The target is an outer membrane beta-barrel protein from Niabella, or possibly one domain of it. Its binding site consists largely of loops, with short helices and nearby strands, mixing hydrophobic and charged side chains.

Target sequence: MTKKYLLLTIAIACCYPSHAQIFEPDYSKLRVAVSGGYAYRLGKKPSGDPYFRDISQGPVFNAGLIYFFNSKHGLGADYSLFSTAGSLASPSVLSNIKIAYFGASYHFRQPVFNEKAEWLSGIGVGYIGYRDQGWIDRVEGTIKGGSVGTFLATGIDFKIVKGLSAGIDINLYGGSLSSITRNGSTTELEGDNRESLTRVESVAGLRYNF

Starting antibody Fv: VH: EVQLVESGGGLVQPGGSLRLSCAASGFTYILRIIHWVRQAPGKGLEWVGWIILIVGSTDYADSVKGRFTISADTSKNTAYLQMNSLRAEDTAVYYCARLQVALDYWGQGTLVTVSS VL: DIQMTQSPSSLSASVGDRVTITCRASQDIKSYLAWYQQKPGKAPKLLIYSASSLYSGVPSRFSGSGSGTDFTLTISSLQPEDFATYYCQQNYKEPLTFGQGTKVEIK

Computed backbone of the complex, before any changes:
């Protein structure tokens, strides 16, 4: 229910006309973005093992909102969902992994290519959560964990029509689990045994500026 | 880097007990599966059993069921092999190894000699 | 239990020779088969996993083939460092089982 009203609130805010402005400079104030693409997890030792390979990469979905308080600088909220899966025959294991980031960010934008495009960069902090829903040795369970998350982004928006752009971003998310919970039991992960949630991604999508 | 170090081997009399340790480091994934494999002098490899650290699930070869117990301390990322009612045929170098699809990282082994 | 039978149990070969080692499973293990190399006094090293996939860092002269019950390890041009004992292993079903081993010796 709360997520439904949050999305509606964002949509209403994004669609409000300029007549709500009071003596504003000529620049767009809101940027709404959705993107999809592919990510690779970092901080993992590659081994050639298909299970490790499968769970170290996968598709991502991003959504973001930026309020610009002048022509170059803004504050935003960002969401990213990474999904992947892997399995083993012996012992029998099925992993369905989701790593979600939600946080606040600062963004900078700069017109490029004679104002046909905009370069954007961002830095943020928030929460990054891990969930693996599956089974281990035929016993169903969900592994959960979370940490402080970090966010770095750079990308280019190319103008299509007034307000609408298409863009490409390269993003980096960071995080590290110091504990996990499965079926009510908590396990501590210390030192070199921490689970890295760091990933790099390349995404493309649509942006709308008001 | 993944590293596995066995310890605890030695000489023991038949019917005795001994506990081996496998200290693991550099595992960068939550799913951690440690196997014990042994090799009698001049003989081939024999699977002993495995443990899945996060859940404590184990399985054993028939030759050791009821006598050997695999356990773990997940906070120390360490697996243990408790060997009871030892027999002369249990004399071997005991390795611990990581499994995902195959045993890609092995320790150097620890020798267990069961002799009077 | 799935029994793994290797042949030959030993062989003699010269540097540069093509060497073939076979492994037969007592039941269908699909492609869940690994090959290991072991030198005296050392732990085994993974060469091939999933019957035919070359493990990272293993020289390309090693190759694996087969599925179901019949599997082959091939060394295309034997090198001095390849004289060792080779084991196959199924990881399809517990208990995990190894072949008896094949010792490759210098002629």
């Amino acid at each position: 229910m709360t997520k439904k009203y949050l999305l509606l609130t964002i949509a209403i805010a994004c669609c409000y006309p300029s007549h709500a402005q009071i003596f504003e400079p000529d620049y767009s104030k809101l940027r709404v973005a959705v993107s999809g693409g592919y990510a690779y997890r970092l901080g993992k030792k590659p081994s050639g093992d298909p299970y490790f390979r499968d769970i170290s990469q996968g598709p991502v979905f991003n959504a973001g909102l930026i309020y610009f308080f002048n022509s170059k600088h803004g504050l935003g909220a960002d969401y990213s969902l990474f999904s992947t899966a892997g399995s083993l025959a012996s012992p029998s294991v099925l992993s369905n992994i989701k790593i979600a980031y939600f946080g606040a960010s600062y963004h900078f934008r700069q017109p490029v290519f004679n104002e046909k495009a905009e370069w954007l960069s961002g830095i943020g902090v928030g929460y990054i959560g891990y969930r693996d829903q599956g089974w281990i040795d035929r016993v169903e369970g969900t592994i959960k964990g979370g940490s402080v998350g970090t966010f770095l982004a750079t990308g280019i928006d190319f103008k299509i029509v007034k307000g609408l752009s298409a863009g490409i971003d390269i993003n980096l998310y960071g995080g590290s689990l110091s504990s996990i919970t499965r079926n009510g039991s908590t396990t501590e992960l210390e030192g070199d045994n921490r689970e890295s949630l760091t990933r790099v991604e390349s995404v493309a999508g649509l942006r709308y500026n008001f | 880097e993944v590293q596995l170090v066995e310890s605890g081997g030695g000489l023991v009399q038949p019917g005795g007990s001994l506990r081996l340790s496998c200290a693991a480091s550099g595992f960068t994934y939550i799913l951690r599966i440690i196997h014990w494999v042994r090799q009698a002098p001049g003989k081939g490899l024999e699977w002993v059993g495995w443990i899945i650290l996060i859940v404590g699930s184990t399985d054993y070869a028939d030759s050791v069921k009821g006598r050997f117990t695999i356990s773990a301390d997940t906070s120390k990322n360490t697996a243990y092999l408790q060997m009871n009612s030892l027999r002369a045929e249990d004399t071997a170098v005991y390795y611990c190894a990581r499994l995902q699809v195959a045993l890609d990282y092995w320790g150097q082994g620890t020798l267990v000699t069961v002799s009077s | 239990d799935i029994q793994m039978t290797q042949s030959p149990s030993s062989l003699s070969a010269s540097v540069g020779d093509r060497v073939t080692i076979t492994c037969r499973a007592s039941q269908d293990i699909k492609s869940y088969l690994a090959w290991y190399q072991q030198k005296p006094g050392k732990a085994p090293k993974l060469l091939i996993y999933s019957a035919s996939s070359l493990y990272s860092g293993v020289p390309s002269r090693f190759s694996g083939s087969g599925s179901g019950t019949d599997f082959t390890l091939t060394i295309s041009s034997l090198q001095p460092e390849d004289f060792a004992t080779y084991y196959c292993q199924q990881n399809y079903k517990e208990p995990l089982t190894f072949g008896q081993g094949t010792k490759v010796e210098i002629k």

Numbering is sequential along each chain, not by an antibody scheme. All structures and outcomes here are computed, and none has been tested experimentally. Each candidate is compared with the reference, the best design so far, which changes only where stated.

## Candidate 1

What do heavy-chain L99Q and light-chain N91Y do together?

Prediction: The candidate is expected to be a stronger binder and becomes the reference. In CDR-H3, Leu99 only grazes target Ser90 and Pro91, whereas the amide of Gln99 hydrogen-bonds to the Ser90 backbone. Light-chain position 91 just brushes Ser90 either way. The new bond plausibly helps, but neither mutation is tested alone here.

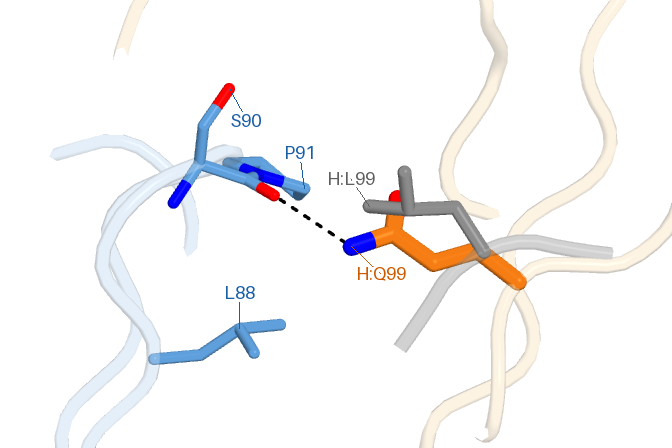
Heavy-chain L99Q near target Ser90 and Pro91, with the old side chain gray, the new one orange and target residues blue. In every panel, a dashed line is a polar contact in that particular model; only those that persist from model to model count as bonds in the text.

## Candidate 2

How does heavy-chain S57R fare in CDR-H2?

Prediction: It is tolerated, with no clear gain. Ser57 hydrogen-bonds to target Asp137; arginine forms a salt bridge instead and also reaches target Val139. Trading one polar link for another may yield little.

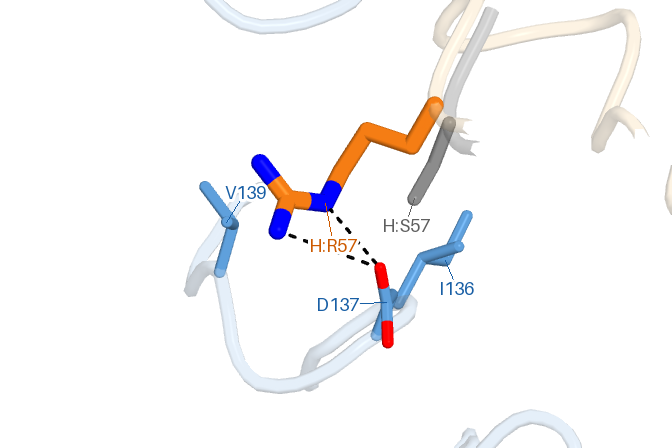
Heavy-chain S57R beside target Asp137 and Val139.

## Candidate 3

What follows from heavy-chain L31F and I33S in CDR-H1?

Prediction: The pair is predicted to be severely damaging. Phe31 keeps leucine's contacts with target Tyr51, Phe52 and Val93 and adds Ile136, but Ser33 loses isoleucine's packing against target Pro91. The antibody shifts, and heavy-chain Thr28 and Tyr29 let go of target Lys44. Extra bulk, lost hydrophobic contact or both could be responsible.

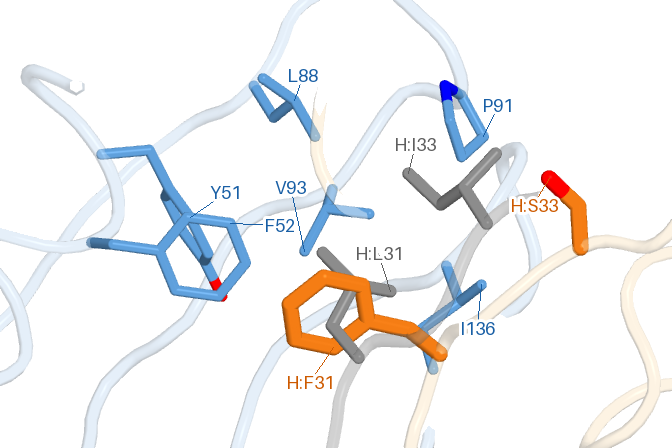
Heavy-chain L31F and I33S among target Tyr51, Phe52, Pro91, Val93 and Ile136.

## Candidate 4

What is the effect of heavy-chain V101A in CDR-H3?

Prediction: It is advantageous and enters the reference. Valine lies against target Ser47 and Asp49, while alanine rests on Gly48, and light-chain Tyr91 now contacts Asp49. The smaller side chain probably lets this target loop settle closer.

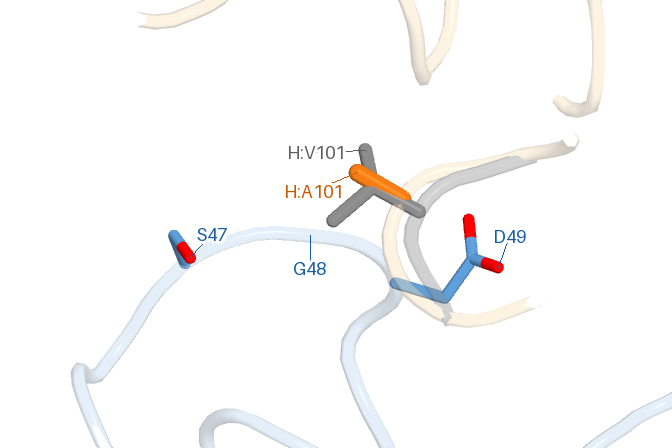
Heavy-chain V101A at target Ser47, Gly48 and Asp49.

## Candidate 5

Does light-chain K93G matter in CDR-L3?

Prediction: The candidate is level with the reference. Lysine and glycine both make only glancing contact with target Ser90, so there seems little to lose.

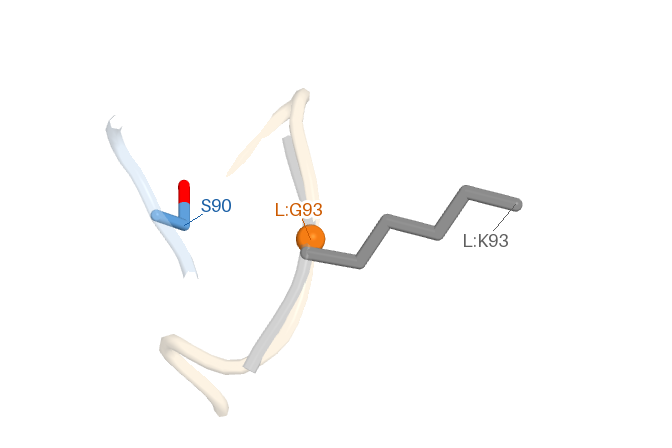
Light-chain K93G near target Ser90.

## Candidate 6

How do heavy-chain W50I and A101P compare?

Prediction: This candidate is inferior by the score. Ile50 in CDR-H2 keeps tryptophan's contact with target Pro91 but not with Asp137. Pro101 leaves target Gly48 for Asp49 and Phe52, and heavy-chain Ala102 loses its backbone hydrogen bond to Asp49. Proline's rigidity may distort CDR-H3, though either mutation could contribute.

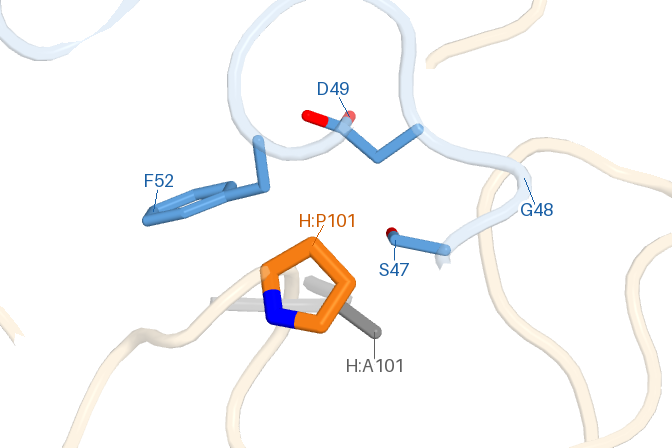
Heavy-chain A101P near target Gly48, Asp49 and Phe52.

## Candidate 7

What about heavy-chain A101N with light-chain Y32F?

Prediction: A weaker binder is expected. Asn101 hydrogen-bonds to target Ser47 and touches Asp49 instead of Gly48, but the bond from heavy-chain Ala102 to Asp49 disappears. In CDR-L1, Phe32 contacts target Ala89 just as tyrosine does. This makes asparagine the likelier cause, without isolating it.

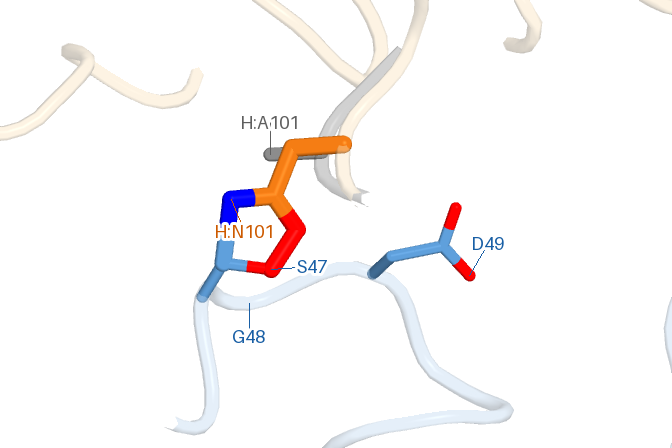
Heavy-chain A101N beside target Ser47, Gly48 and Asp49.

## Candidate 8

What happens with heavy-chain Y29L and T58V?

Prediction: The candidate is expected to be a much weaker binder. Tyr29 in CDR-H1 lies against target Lys44, Phe52 and Ile55 and hydrogen-bonds to the backbones of Lys45 and Phe52. Leucine, with no polar group, retains only the Phe52 packing. Heavy-chain position 58 has no lasting target contact either way, so suspicion falls on Y29L.

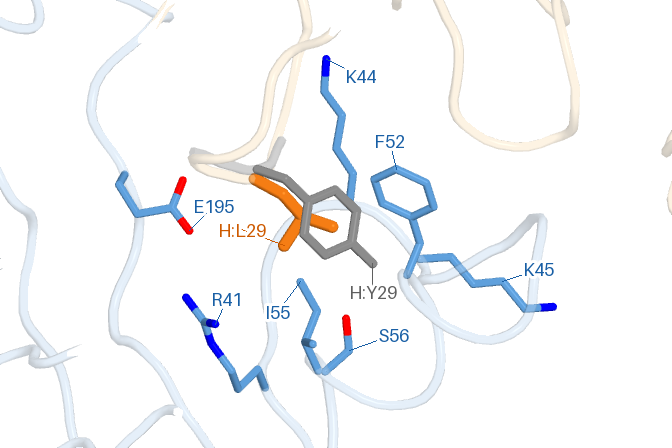
Heavy-chain Y29L among target Lys44, Lys45, Phe52 and Ile55.

## Candidate 9

Does light-chain K93Q make a difference?

Prediction: It is tolerated and brings no benefit. Glutamine, like lysine, scarcely reaches target Ser90, suggesting that the charge here matters little.

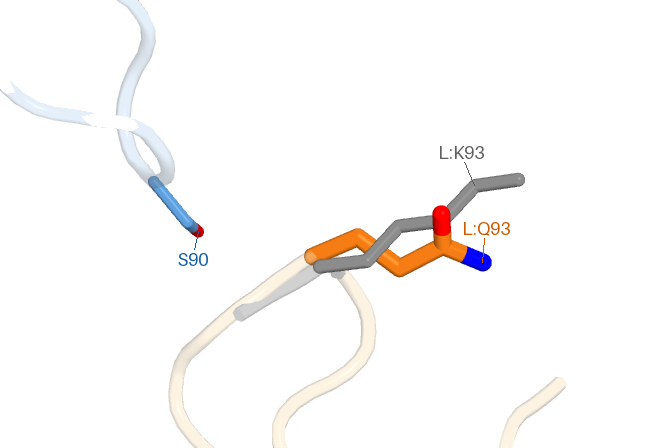
Light-chain K93Q near target Ser90.

## Candidate 10

What does heavy-chain T28E do in CDR-H1?

Prediction: Binding is expected to be about the same. Glutamate adds packing against target Lys44 but forms no salt bridge. The hydrogen bond to Lys44 comes from the binder's backbone, so both residues provide it.

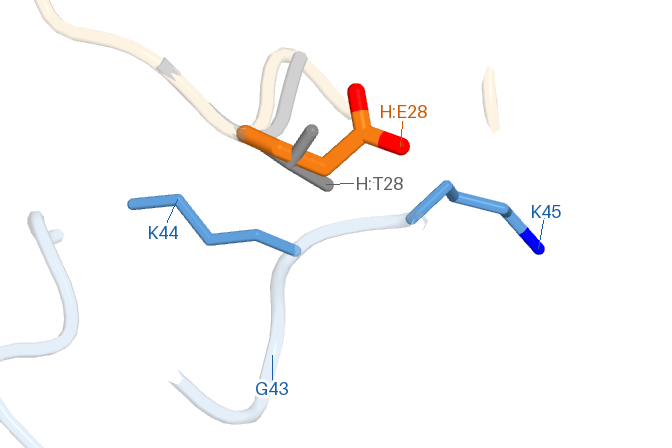
Heavy-chain T28E beside target Lys44.

## Candidate 11

How do heavy-chain A101R and light-chain Y91N fare?

Prediction: The candidate is far inferior by the score. Arg101 gives up target Gly48 for a salt bridge with Asp54. Light-chain Tyr91 hydrogen-bonds to and packs against target Asp49 in the reference, whereas asparagine merely skims Ala89 and Ser90. CDR-H1 also loses contacts with target Lys44. The salt bridge apparently cannot offset these losses, which cannot be assigned to either mutation alone.

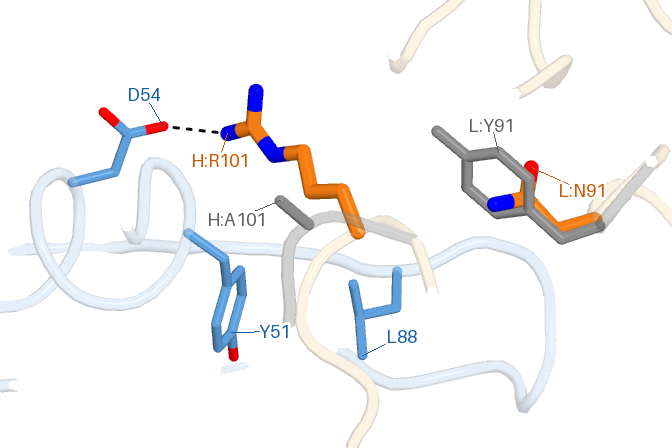
Heavy-chain A101R and light-chain Y91N near target Tyr51, Asp54 and Leu88, with the old binder laid onto the new pose.

## Candidate 12

What comes of heavy-chain Q100E with light-chain Y32L?

Prediction: The pair is tolerated, without improvement. Glu100 in CDR-H3 preserves glutamine's packing against target Phe52 and its backbone-to-backbone bond with Asp49. Light-chain Leu32 has less contact with target Ala89 than tyrosine does, at no evident cost.

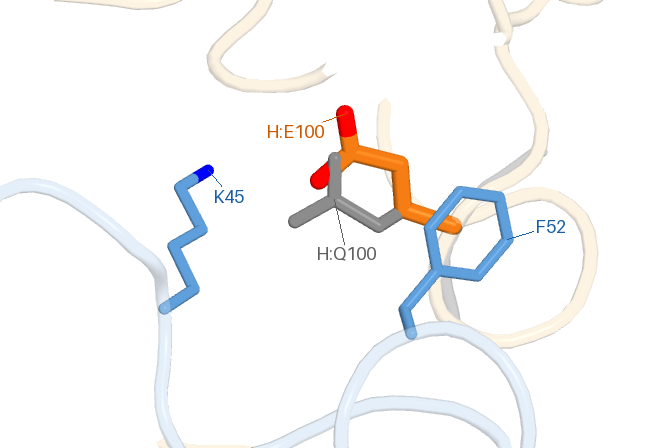
Heavy-chain Q100E near target Lys45 and Phe52.

## Candidate 13

What is the outcome of heavy-chain Q99D?

Prediction: It is severely damaging. Aspartate loses glutamine's hydrogen bond to the target Ser90 backbone, probably because it is shorter and its charged side chain cannot donate one. Nearby, heavy-chain Ala101 and Ala102 lose their hold on target Gly48 and Asp49.

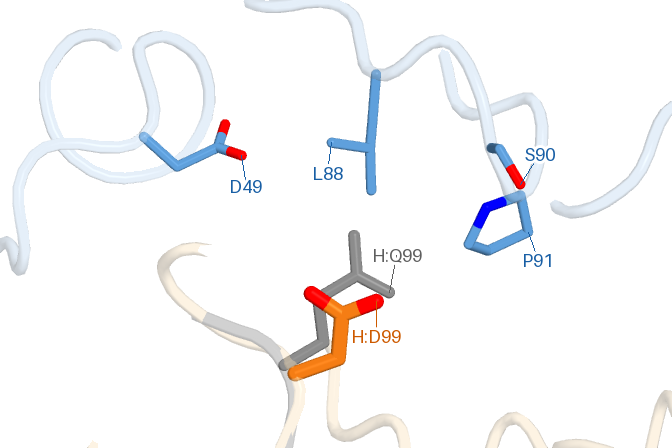
Heavy-chain Q99D near target Asp49, Ser90 and Pro91.

## Candidate 14

How do heavy-chain I30L and light-chain S50M compare?

Prediction: The candidate is superior by the score and becomes the reference. Leu30 in CDR-H1 keeps isoleucine's packing against target Tyr130, Ile180 and Glu195, trades Ile143 for Leu189, and loses a backbone bond to Glu195. In CDR-L2, Met50 rests against target Pro50, which serine hardly reaches. Improved hydrophobic fit at either place could explain the gain.

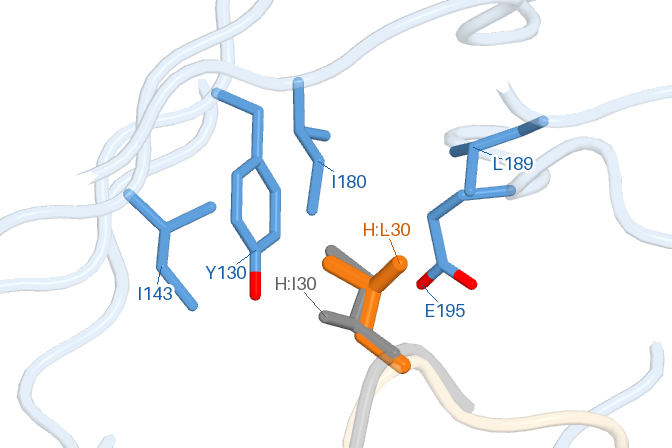
Heavy-chain I30L among target Tyr130, Ile143, Ile180, Leu189 and Glu195.

## Candidate 15

What do heavy-chain Y29Q and V55W do together?

Prediction: No clear change in binding is expected. Gln29 loses tyrosine's hydrogen bonds and its contact with target Ile55, but keeps Phe52 and, unlike leucine, Lys44. In CDR-H2, Trp55 adds target Ile143 to valine's contacts with Ile136 and Arg182. Glutamine may be an adequate substitute, or tryptophan may mask a loss.

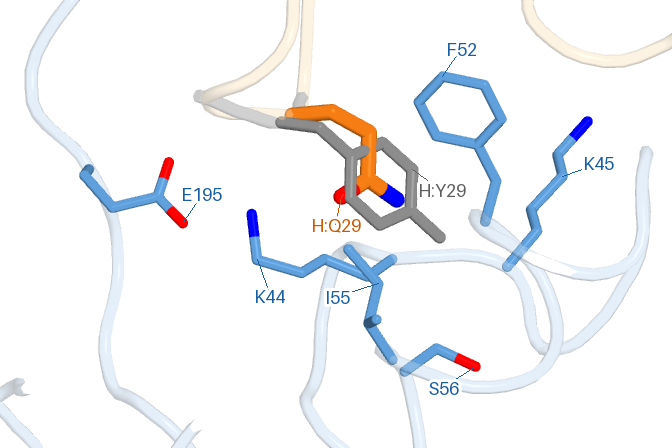
Heavy-chain Y29Q near target Lys44, Lys45, Phe52 and Ile55.

## Candidate 16

How does heavy-chain L30N fare?

Prediction: The candidate is expected to be a weaker binder. Asparagine hydrogen-bonds to target Tyr130 and Glu195 but loses leucine's packing against Tyr130 and Leu189. Two antibody hydrogen bonds to target Asn193 also go. This largely hydrophobic patch seems to favor nonpolar contact over added hydrogen bonds.

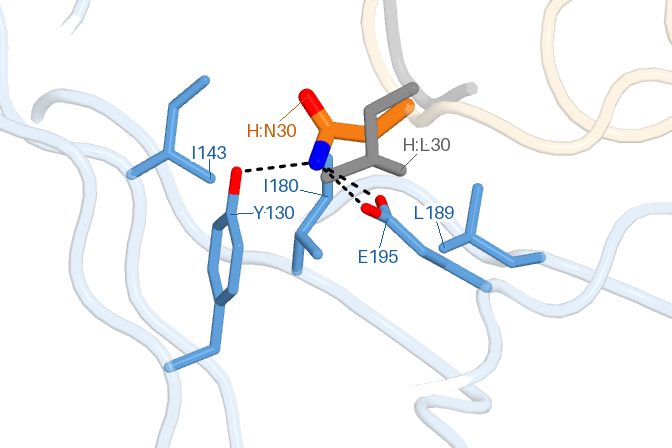
Heavy-chain L30N among target Tyr130, Ile180, Leu189 and Glu195.

## The final design

Candidate 14 is the best overall, with a confidently modelled interface, and is expected to be a much stronger binder than the starting design. It carries heavy-chain I30L, L99Q and V101A and light-chain S50M and N91Y.

Final sequence: VH: EVQLVESGGGLVQPGGSLRLSCAASGFTYLLRIIHWVRQAPGKGLEWVGWIILIVGSTDYADSVKGRFTISADTSKNTAYLQMNSLRAEDTAVYYCARQQAALDYWGQGTLVTVSS VL: DIQMTQSPSSLSASVGDRVTITCRASQDIKSYLAWYQQKPGKAPKLLIYMASSLYSGVPSRFSGSGSGTDFTLTISSLQPEDFATYYCQQYYKEPLTFGQGTKVEIK

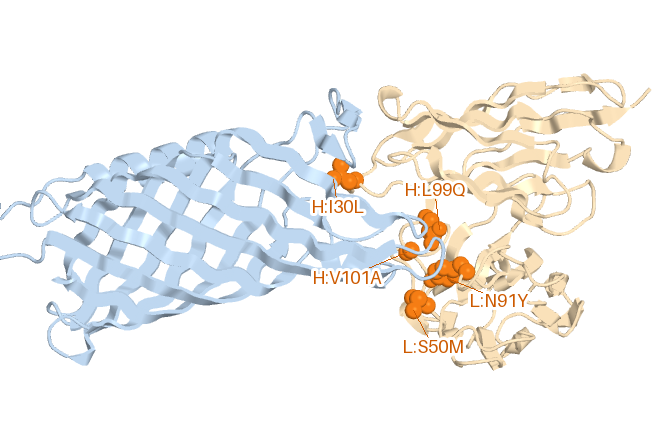
The final complex, with the target pale blue, the binder pale orange and side chains that differ from the start as orange spheres.

## What this target wants

The predictions favor a largely hydrophobic CDR-H1. Heavy-chain Leu30 suits the patch at target Tyr130, Ile180 and Leu189, while heavy-chain Leu31 and Ile33 cover target Tyr51, Phe52, Val93 and Pro91. Heavy-chain position 29 appears to need a side chain that reaches both Lys44 and Phe52 on the target, as tyrosine does and glutamine does alongside V55W.

In CDR-H3, they favor Gln99 bonding to the target Ser90 backbone and a small Ala101 against target Gly48. Light-chain Tyr91 and Met50 meet target Asp49 and Pro50, although their individual benefits are not isolated. Heavy-chain positions 28, 57 and 100 and light-chain position 93 accept the substitutions tried.

The clearest things to avoid are heavy-chain Asp99 and Asn30. Residues larger than alanine at heavy-chain position 101 also look unfavorable, as do Y29L and the L31F and I33S pair, though most of that evidence comes from combined mutations. A new salt bridge or hydrogen bond does not by itself ensure stronger predicted binding.